Reviewing nanobody edits against a MaoC-like domain protein

The starting design is a nanobody that sits against the strands and adjoining loops of a MaoC-like domain-containing protein from Bacteroidota.

Target sequence: MNTIQRPKIDDVFTFDFTFTEEEIQLYAKISGDCNPIHVSESYSKDTIFGRCIVHGYYSISIFSKVYGTLLYPEEHILISQNAKYLKPIFTGIEYTSIFTVKEIHPDKNRVLYKNEIFQKETGELKVTGEALLMNRKHYSW

Starting nanobody: QVQLVESGGGLVQAGGSLRLSCAASGSYSSTDMMGWYRQAPGKQRELVAAIIGKSYPIYADSVKGRFTLSRDNAKNTVYLQMNSLKPEDTAVYYCNVQNEDSYWGQGTQVTVSS

Every structure and outcome here is a computed prediction, with no laboratory measurement behind it. Numbering runs sequentially along each chain, without an antibody scheme.

In the binder's CDR1, Thr31 hydrogen-bonds to target Lys114, Asp32 forms a salt bridge with it, and Met33 rests on target Phe118. In CDR2, Ile52 lies against the target's Ile98 and Phe118, Lys54 pairs with its Asp10, and Tyr56 covers its Val12 and Thr14. Framework Tyr37 and Leu47 and CDR3 Gln98 meet the target loop from Thr122 to Leu125, while CDR3 Glu100 pairs with target Lys84. Each mutant is made from the running best, initially this design.

Carrying Gln98 to Met, the binder is predicted to form a far weaker interaction than the running best. The glutamine hydrogen-bonds to the backbone of target Gly123 and Leu125 and leans on Leu125, whereas the mutant has no reliable pose. Methionine has similar reach but no amide, so those backbone bonds probably matter.

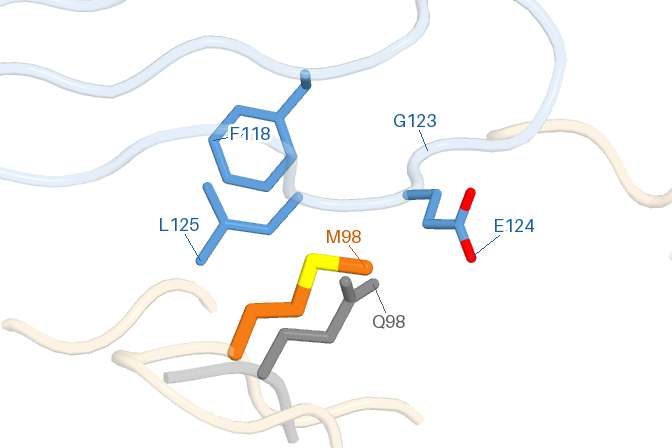
Gln98 to Met near target Gly123 and Leu125, with the old side chain gray, the new one orange and the target's residues blue. In every panel, a dashed line is a polar contact in that particular model; the text goes by what most predictions agree on, which may be fewer bonds.

What Glu100 to Arg does is sharply reduce predicted binding. This CDR3 glutamate lies against target Lys84 in a salt bridge, and with arginine the binder finds no settled placement. Putting a positive charge beside the lysine plausibly turns attraction into repulsion.

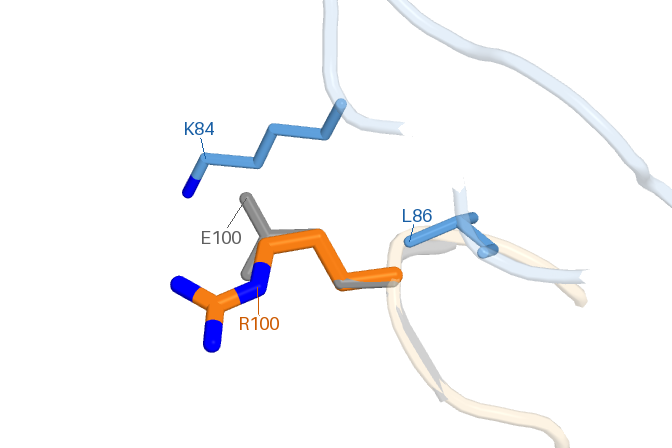
Glu100 to Arg, overlaid on the earlier pose, with target Lys84 and Leu86.

Ile52 to Lys, compared with the running best, produces looser predicted binding. The binder's isoleucine sits on a hydrophobic patch formed by target Ile98 and Phe118. The lysine mutant cannot be placed with confidence, perhaps because a charged group is costly to bury there.

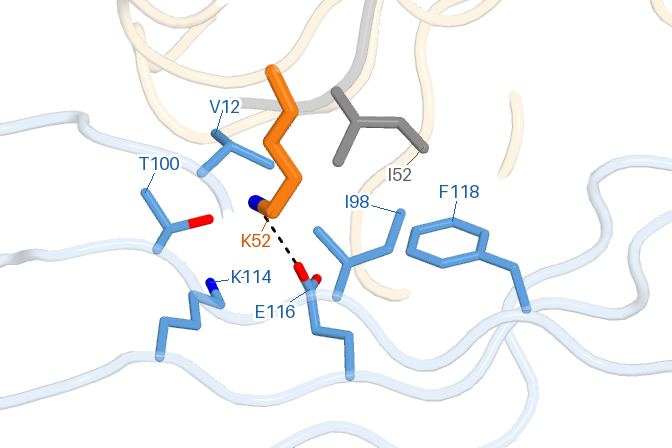
Ile52 to Lys, with target Ile98 and Phe118.

The modelled interaction between the target and the Glu100 to Met mutant suffers badly, and its pose is uncertain. Methionine could still lie along target Lys84 but cannot form the salt bridge. Since a neutral replacement also fares poorly, the negative charge itself seems important.

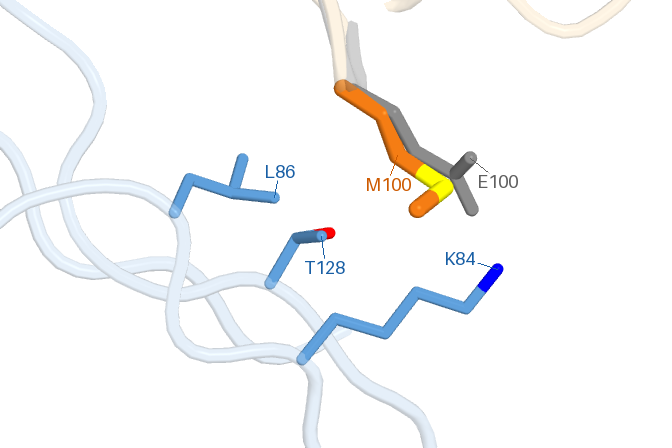
Glu100 to Met, overlaid on the earlier pose, with target Lys84, Leu86 and Thr128.

Together, Lys54 to Asn, Tyr56 to His and Asn99 to Tyr push predicted binding far downward. The edits remove the charge paired with target Asp10, shrink the ring over target Val12 and Thr14, and enlarge a CDR3 residue that only grazes target Leu86 and Leu125. No dependable pose emerges, and no single edit can be blamed.

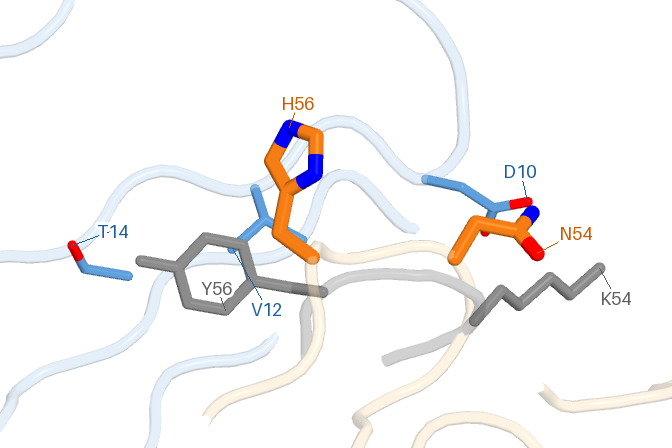
Tyr56 to His and Lys54 to Asn, overlaid on the earlier pose, with target Asp10, Val12 and Thr14.

Carrying Thr31 to Ser, Ser55 to Arg and Glu100 to Arg, the binder is expected to bind far more weakly than the running best, with no clear placement. Serine keeps a hydroxyl where Thr31 bonds to target Lys114, and Ser55 in CDR2 has no lasting contact to lose. The charge reversal facing target Lys84 is already very damaging alone and could account for the result.

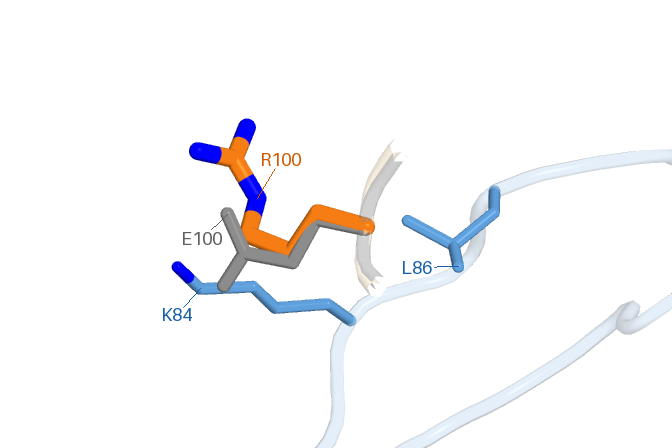
Glu100 to Arg, overlaid on the earlier pose, beside target Lys84 and Leu86.

What Met33 to Ser does is boost predicted binding, and this mutant becomes the running best. Serine still touches target Phe118, as methionine does, and the binder's Tyr56 gains contact with target Ile98. A smaller side chain in CDR1 may let neighbouring CDR2 settle better onto the hydrophobic patch.

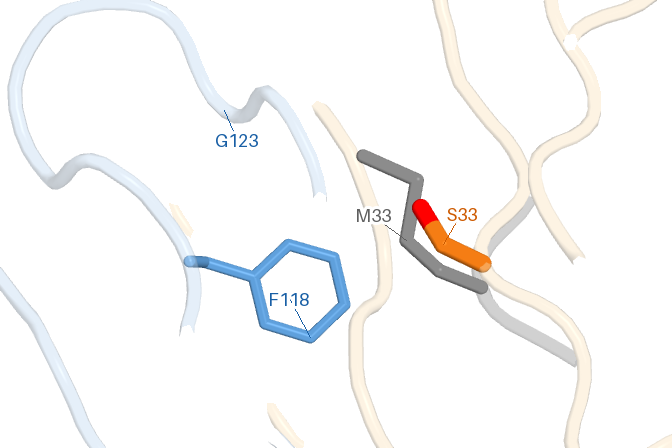
Met33 to Ser, with target Phe118 and Gly123.

Ser33 to Trp, set against the running best, produces much looser modelled binding. Where serine fits against target Phe118, tryptophan leaves the pose unresolved. With serine ahead of both methionine and tryptophan, space here appears limited.

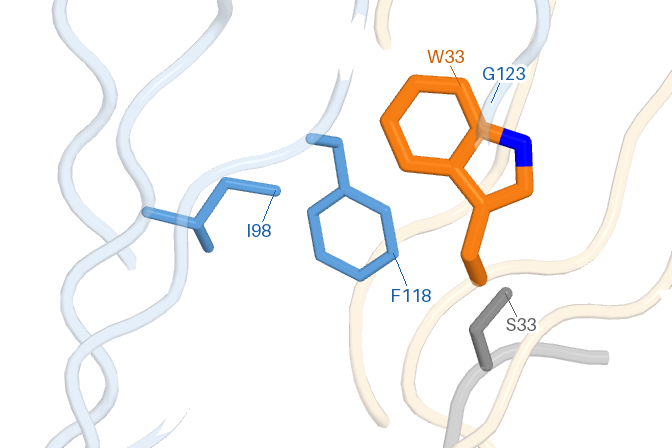
Ser33 to Trp, with target Ile98, Phe118 and Gly123.

The predicted interaction suffers heavily in the mutant combining Ile52 to Phe, Gly53 to Phe and Tyr56 to Gly. One new ring replaces the isoleucine on target Ile98 and Phe118, and another replaces a glycine that skims the target's Ile98, Thr100 and Glu116. Tyrosine's contacts with target Thr14 and Ile98 are given up too. Crowding or altered CDR2 shape could explain the lack of a reliable pose, but the edits cannot be separated.

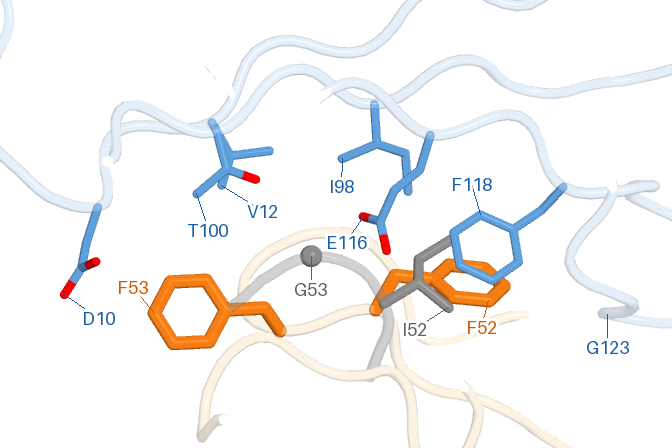
Ile52 to Phe and Gly53 to Phe, with target Ile98, Thr100, Glu116 and Phe118.

Gly53 to Arg pushes computed binding downward. Arginine reaches target Glu116, which glycine only brushes, and forms a salt bridge, while the binder's Glu100 gains contact with target Leu86. However, binder Thr31 loses its hydrogen bonds to target Lys114, and binder Ser33 comes off target Phe118. The new ion pair seems to come at the cost of dislodging CDR1.

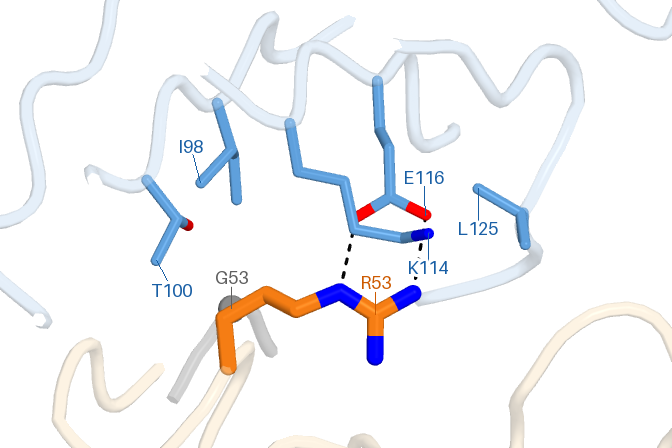
Gly53 to Arg, with target Lys114 and Glu116.

Carrying Asp32 to Ser, Tyr56 to Thr and Glu100 to Gln, the binder forms a far weaker predicted interaction and has no convincing pose. In the running best, Asp32 only lightly meets target Lys114, Tyr56 rests on target Thr14 and Ile98, and Glu100 pairs with target Lys84. Losing that last charge is a likely cause, given the other replacements there, though glutamine is not tested alone.

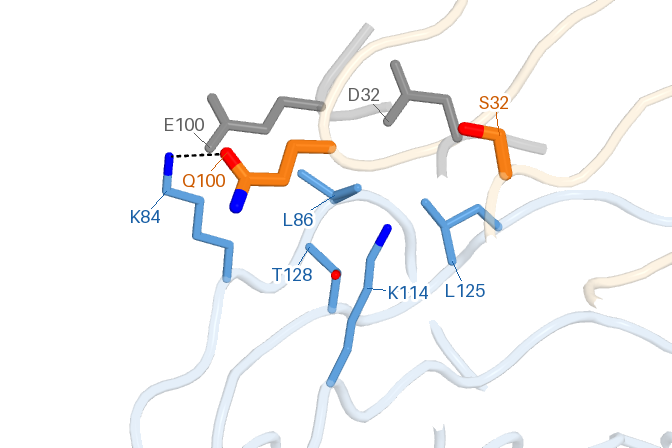
Glu100 to Gln and Asp32 to Ser, with target Lys84 and Lys114.

What Ile52 to Leu does is strengthen predicted binding, so the edit joins Ser33 in the running best. Leucine keeps the contacts with target Ile98 and Phe118 and also reaches target Gly123. It branches farther from the backbone than isoleucine, which may suit the shape of this patch.

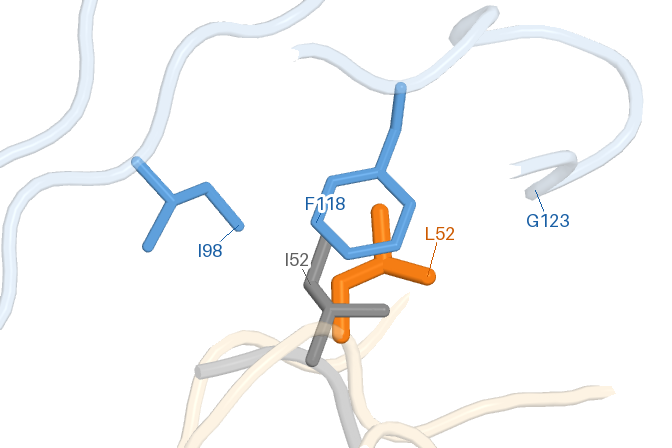
Ile52 to Leu, with target Ile98, Phe118 and Gly123.

Tyr56 to Thr, compared with the running best, produces roughly equivalent predicted binding and is not kept. Tyrosine now spans the target's Thr14, Thr96 and Ile98, while threonine makes no lasting contact. The ring evidently contributes less than its footprint suggests, at least with Leu52 present.

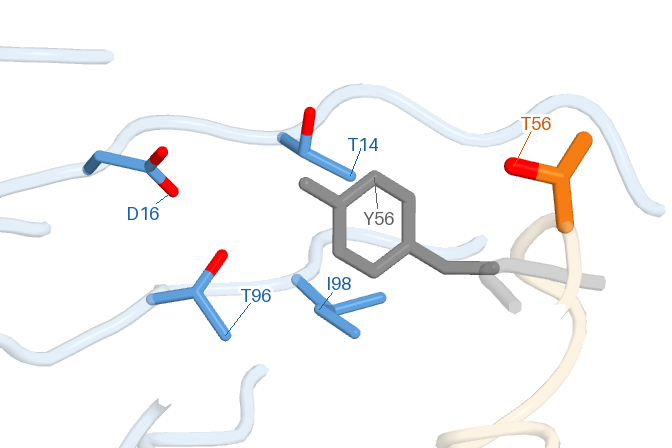
Tyr56 to Thr, with target Thr14, Thr96 and Ile98.

The modelled interaction benefits in the mutant with Lys54 to Thr, Pro57 to Ile and Ser102 to Asp, and all three are carried forward. Thr54 stays against target Asp10, trading the salt bridge for a hydrogen bond to its backbone. In CDR3, Asp102 forms a salt bridge with target Lys87, where serine has no steady partner. Binder position 57 stays clear of the target either way, and Leu52 loses its contact with target Gly123. Either new polar contact could help, but the credit belongs to the set.

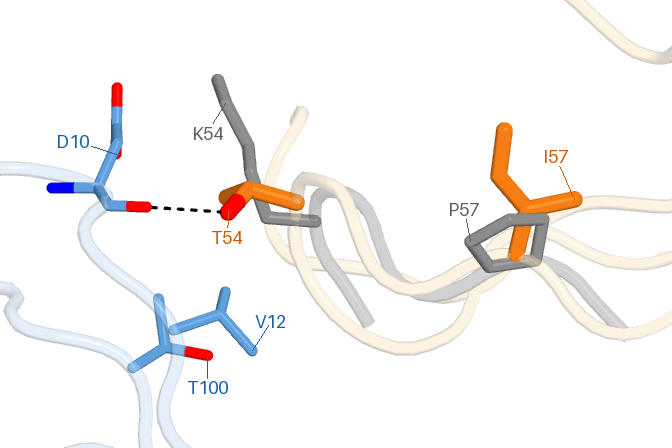
Lys54 to Thr and Pro57 to Ile, with target Asp10, Val12 and Thr100.

Reverting Leu52 to Ile pushes predicted binding downward. Both side chains lie on target Ile98 and Phe118, so the contacts do not explain the difference. Leucine is favored here even without touching target Gly123, which suggests a subtler matter of fit.

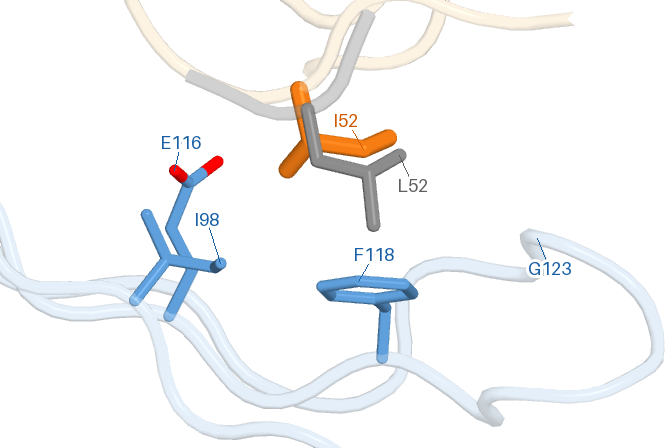
Leu52 to Ile, with target Ile98 and Phe118.

Carrying Asp102 to Glu, the binder forms a predicted interaction that about matches that of the running best, and aspartate stays. The salt bridge with target Lys87 survives, although the longer side chain comes close to the like charge of target Glu124. Either acid appears to serve.

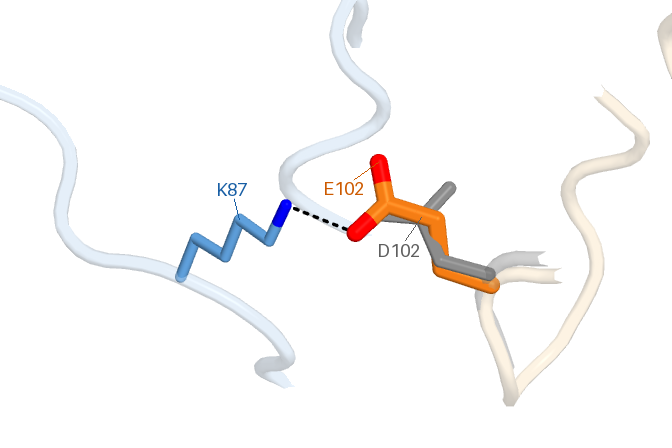
Asp102 to Glu, with target Lys87.

What Leu52 to Arg does is reduce expected binding. Arginine keeps contact with target Ile98 and Phe118 and reaches target Gly123, whose backbone gains hydrogen bonds from both it and binder Tyr37. Meanwhile, binder Tyr56 leaves target Thr96 and binder Gln98 stops leaning on target Glu124. As with lysine, a charge on this hydrophobic patch probably costs more than it brings.

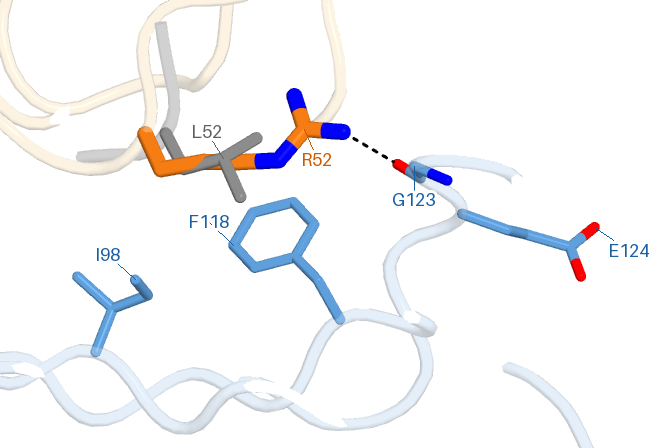
Leu52 to Arg, with target Ile98, Phe118, Gly123 and Glu124.

Ile58 to Asp, compared with the running best, produces looser predicted binding. Both versions of this CDR2 residue only graze target Lys120 and Gly123, and no salt bridge forms with the lysine. Binder Gln98 also loses its contact with target Glu124, but these small changes leave the cause unclear.

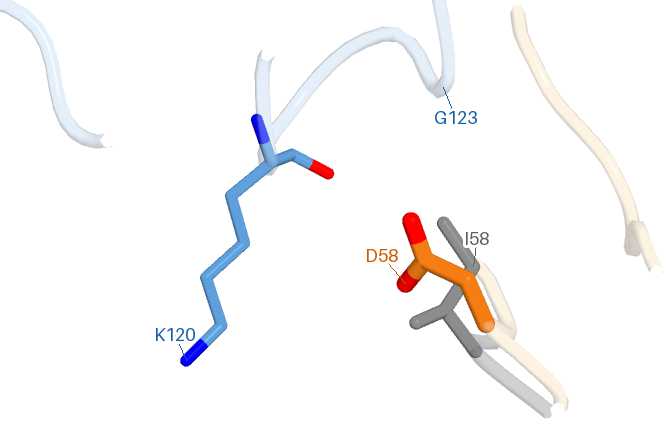
Ile58 to Asp, with target Lys120 and Gly123.

The best design overall carries Met33 to Ser, Ile52 to Leu, Lys54 to Thr, Pro57 to Ile and Ser102 to Asp. It is predicted to bind far better than the start, with a confidently modelled interface.

Final nanobody: QVQLVESGGGLVQAGGSLRLSCAASGSYSSTDSMGWYRQAPGKQRELVAAILGTSYIIYADSVKGRFTLSRDNAKNTVYLQMNSLKPEDTAVYYCNVQNEDDYWGQGTQVTVSS

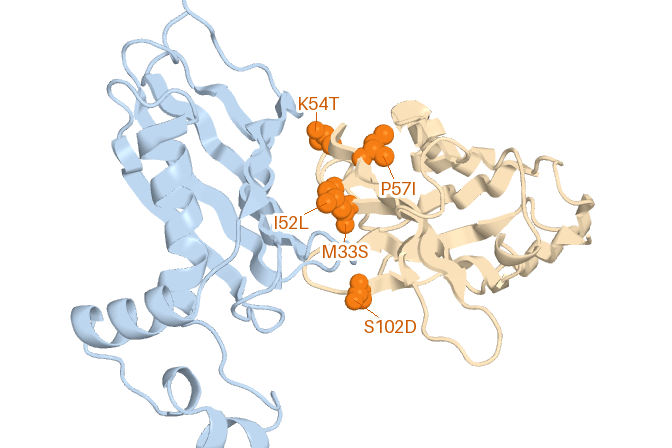
The whole final complex, with the target pale blue, the binder pale orange and the side chains that differ from the start as orange spheres.

Against this target, the predictions favor a hydrophobic centre surrounded by well-placed polar contacts. On target Ile98 and Phe118, they prefer leucine at binder position 52 and a small residue such as serine at 33. They favor keeping the binder's Glu100 opposite target Lys84 and its Gln98 bonded to the backbone of target Gly123 and Leu125. The best model also has binder Thr31 and Asp32 on target Lys114, framework Tyr37 and Leu47 on target Thr122, binder Thr54 on target Asp10, and an acid at binder position 102 facing target Lys87, though their separate contributions are untested. Binder position 56 tolerates threonine in place of tyrosine.

The predictions disfavor bulk at binder positions 33 and 53, positive charge at 52, aspartate at 58, and loss of the amide at 98 or the acid at 100. An added salt bridge or hydrogen bond is no sure gain, especially when contacts elsewhere give way.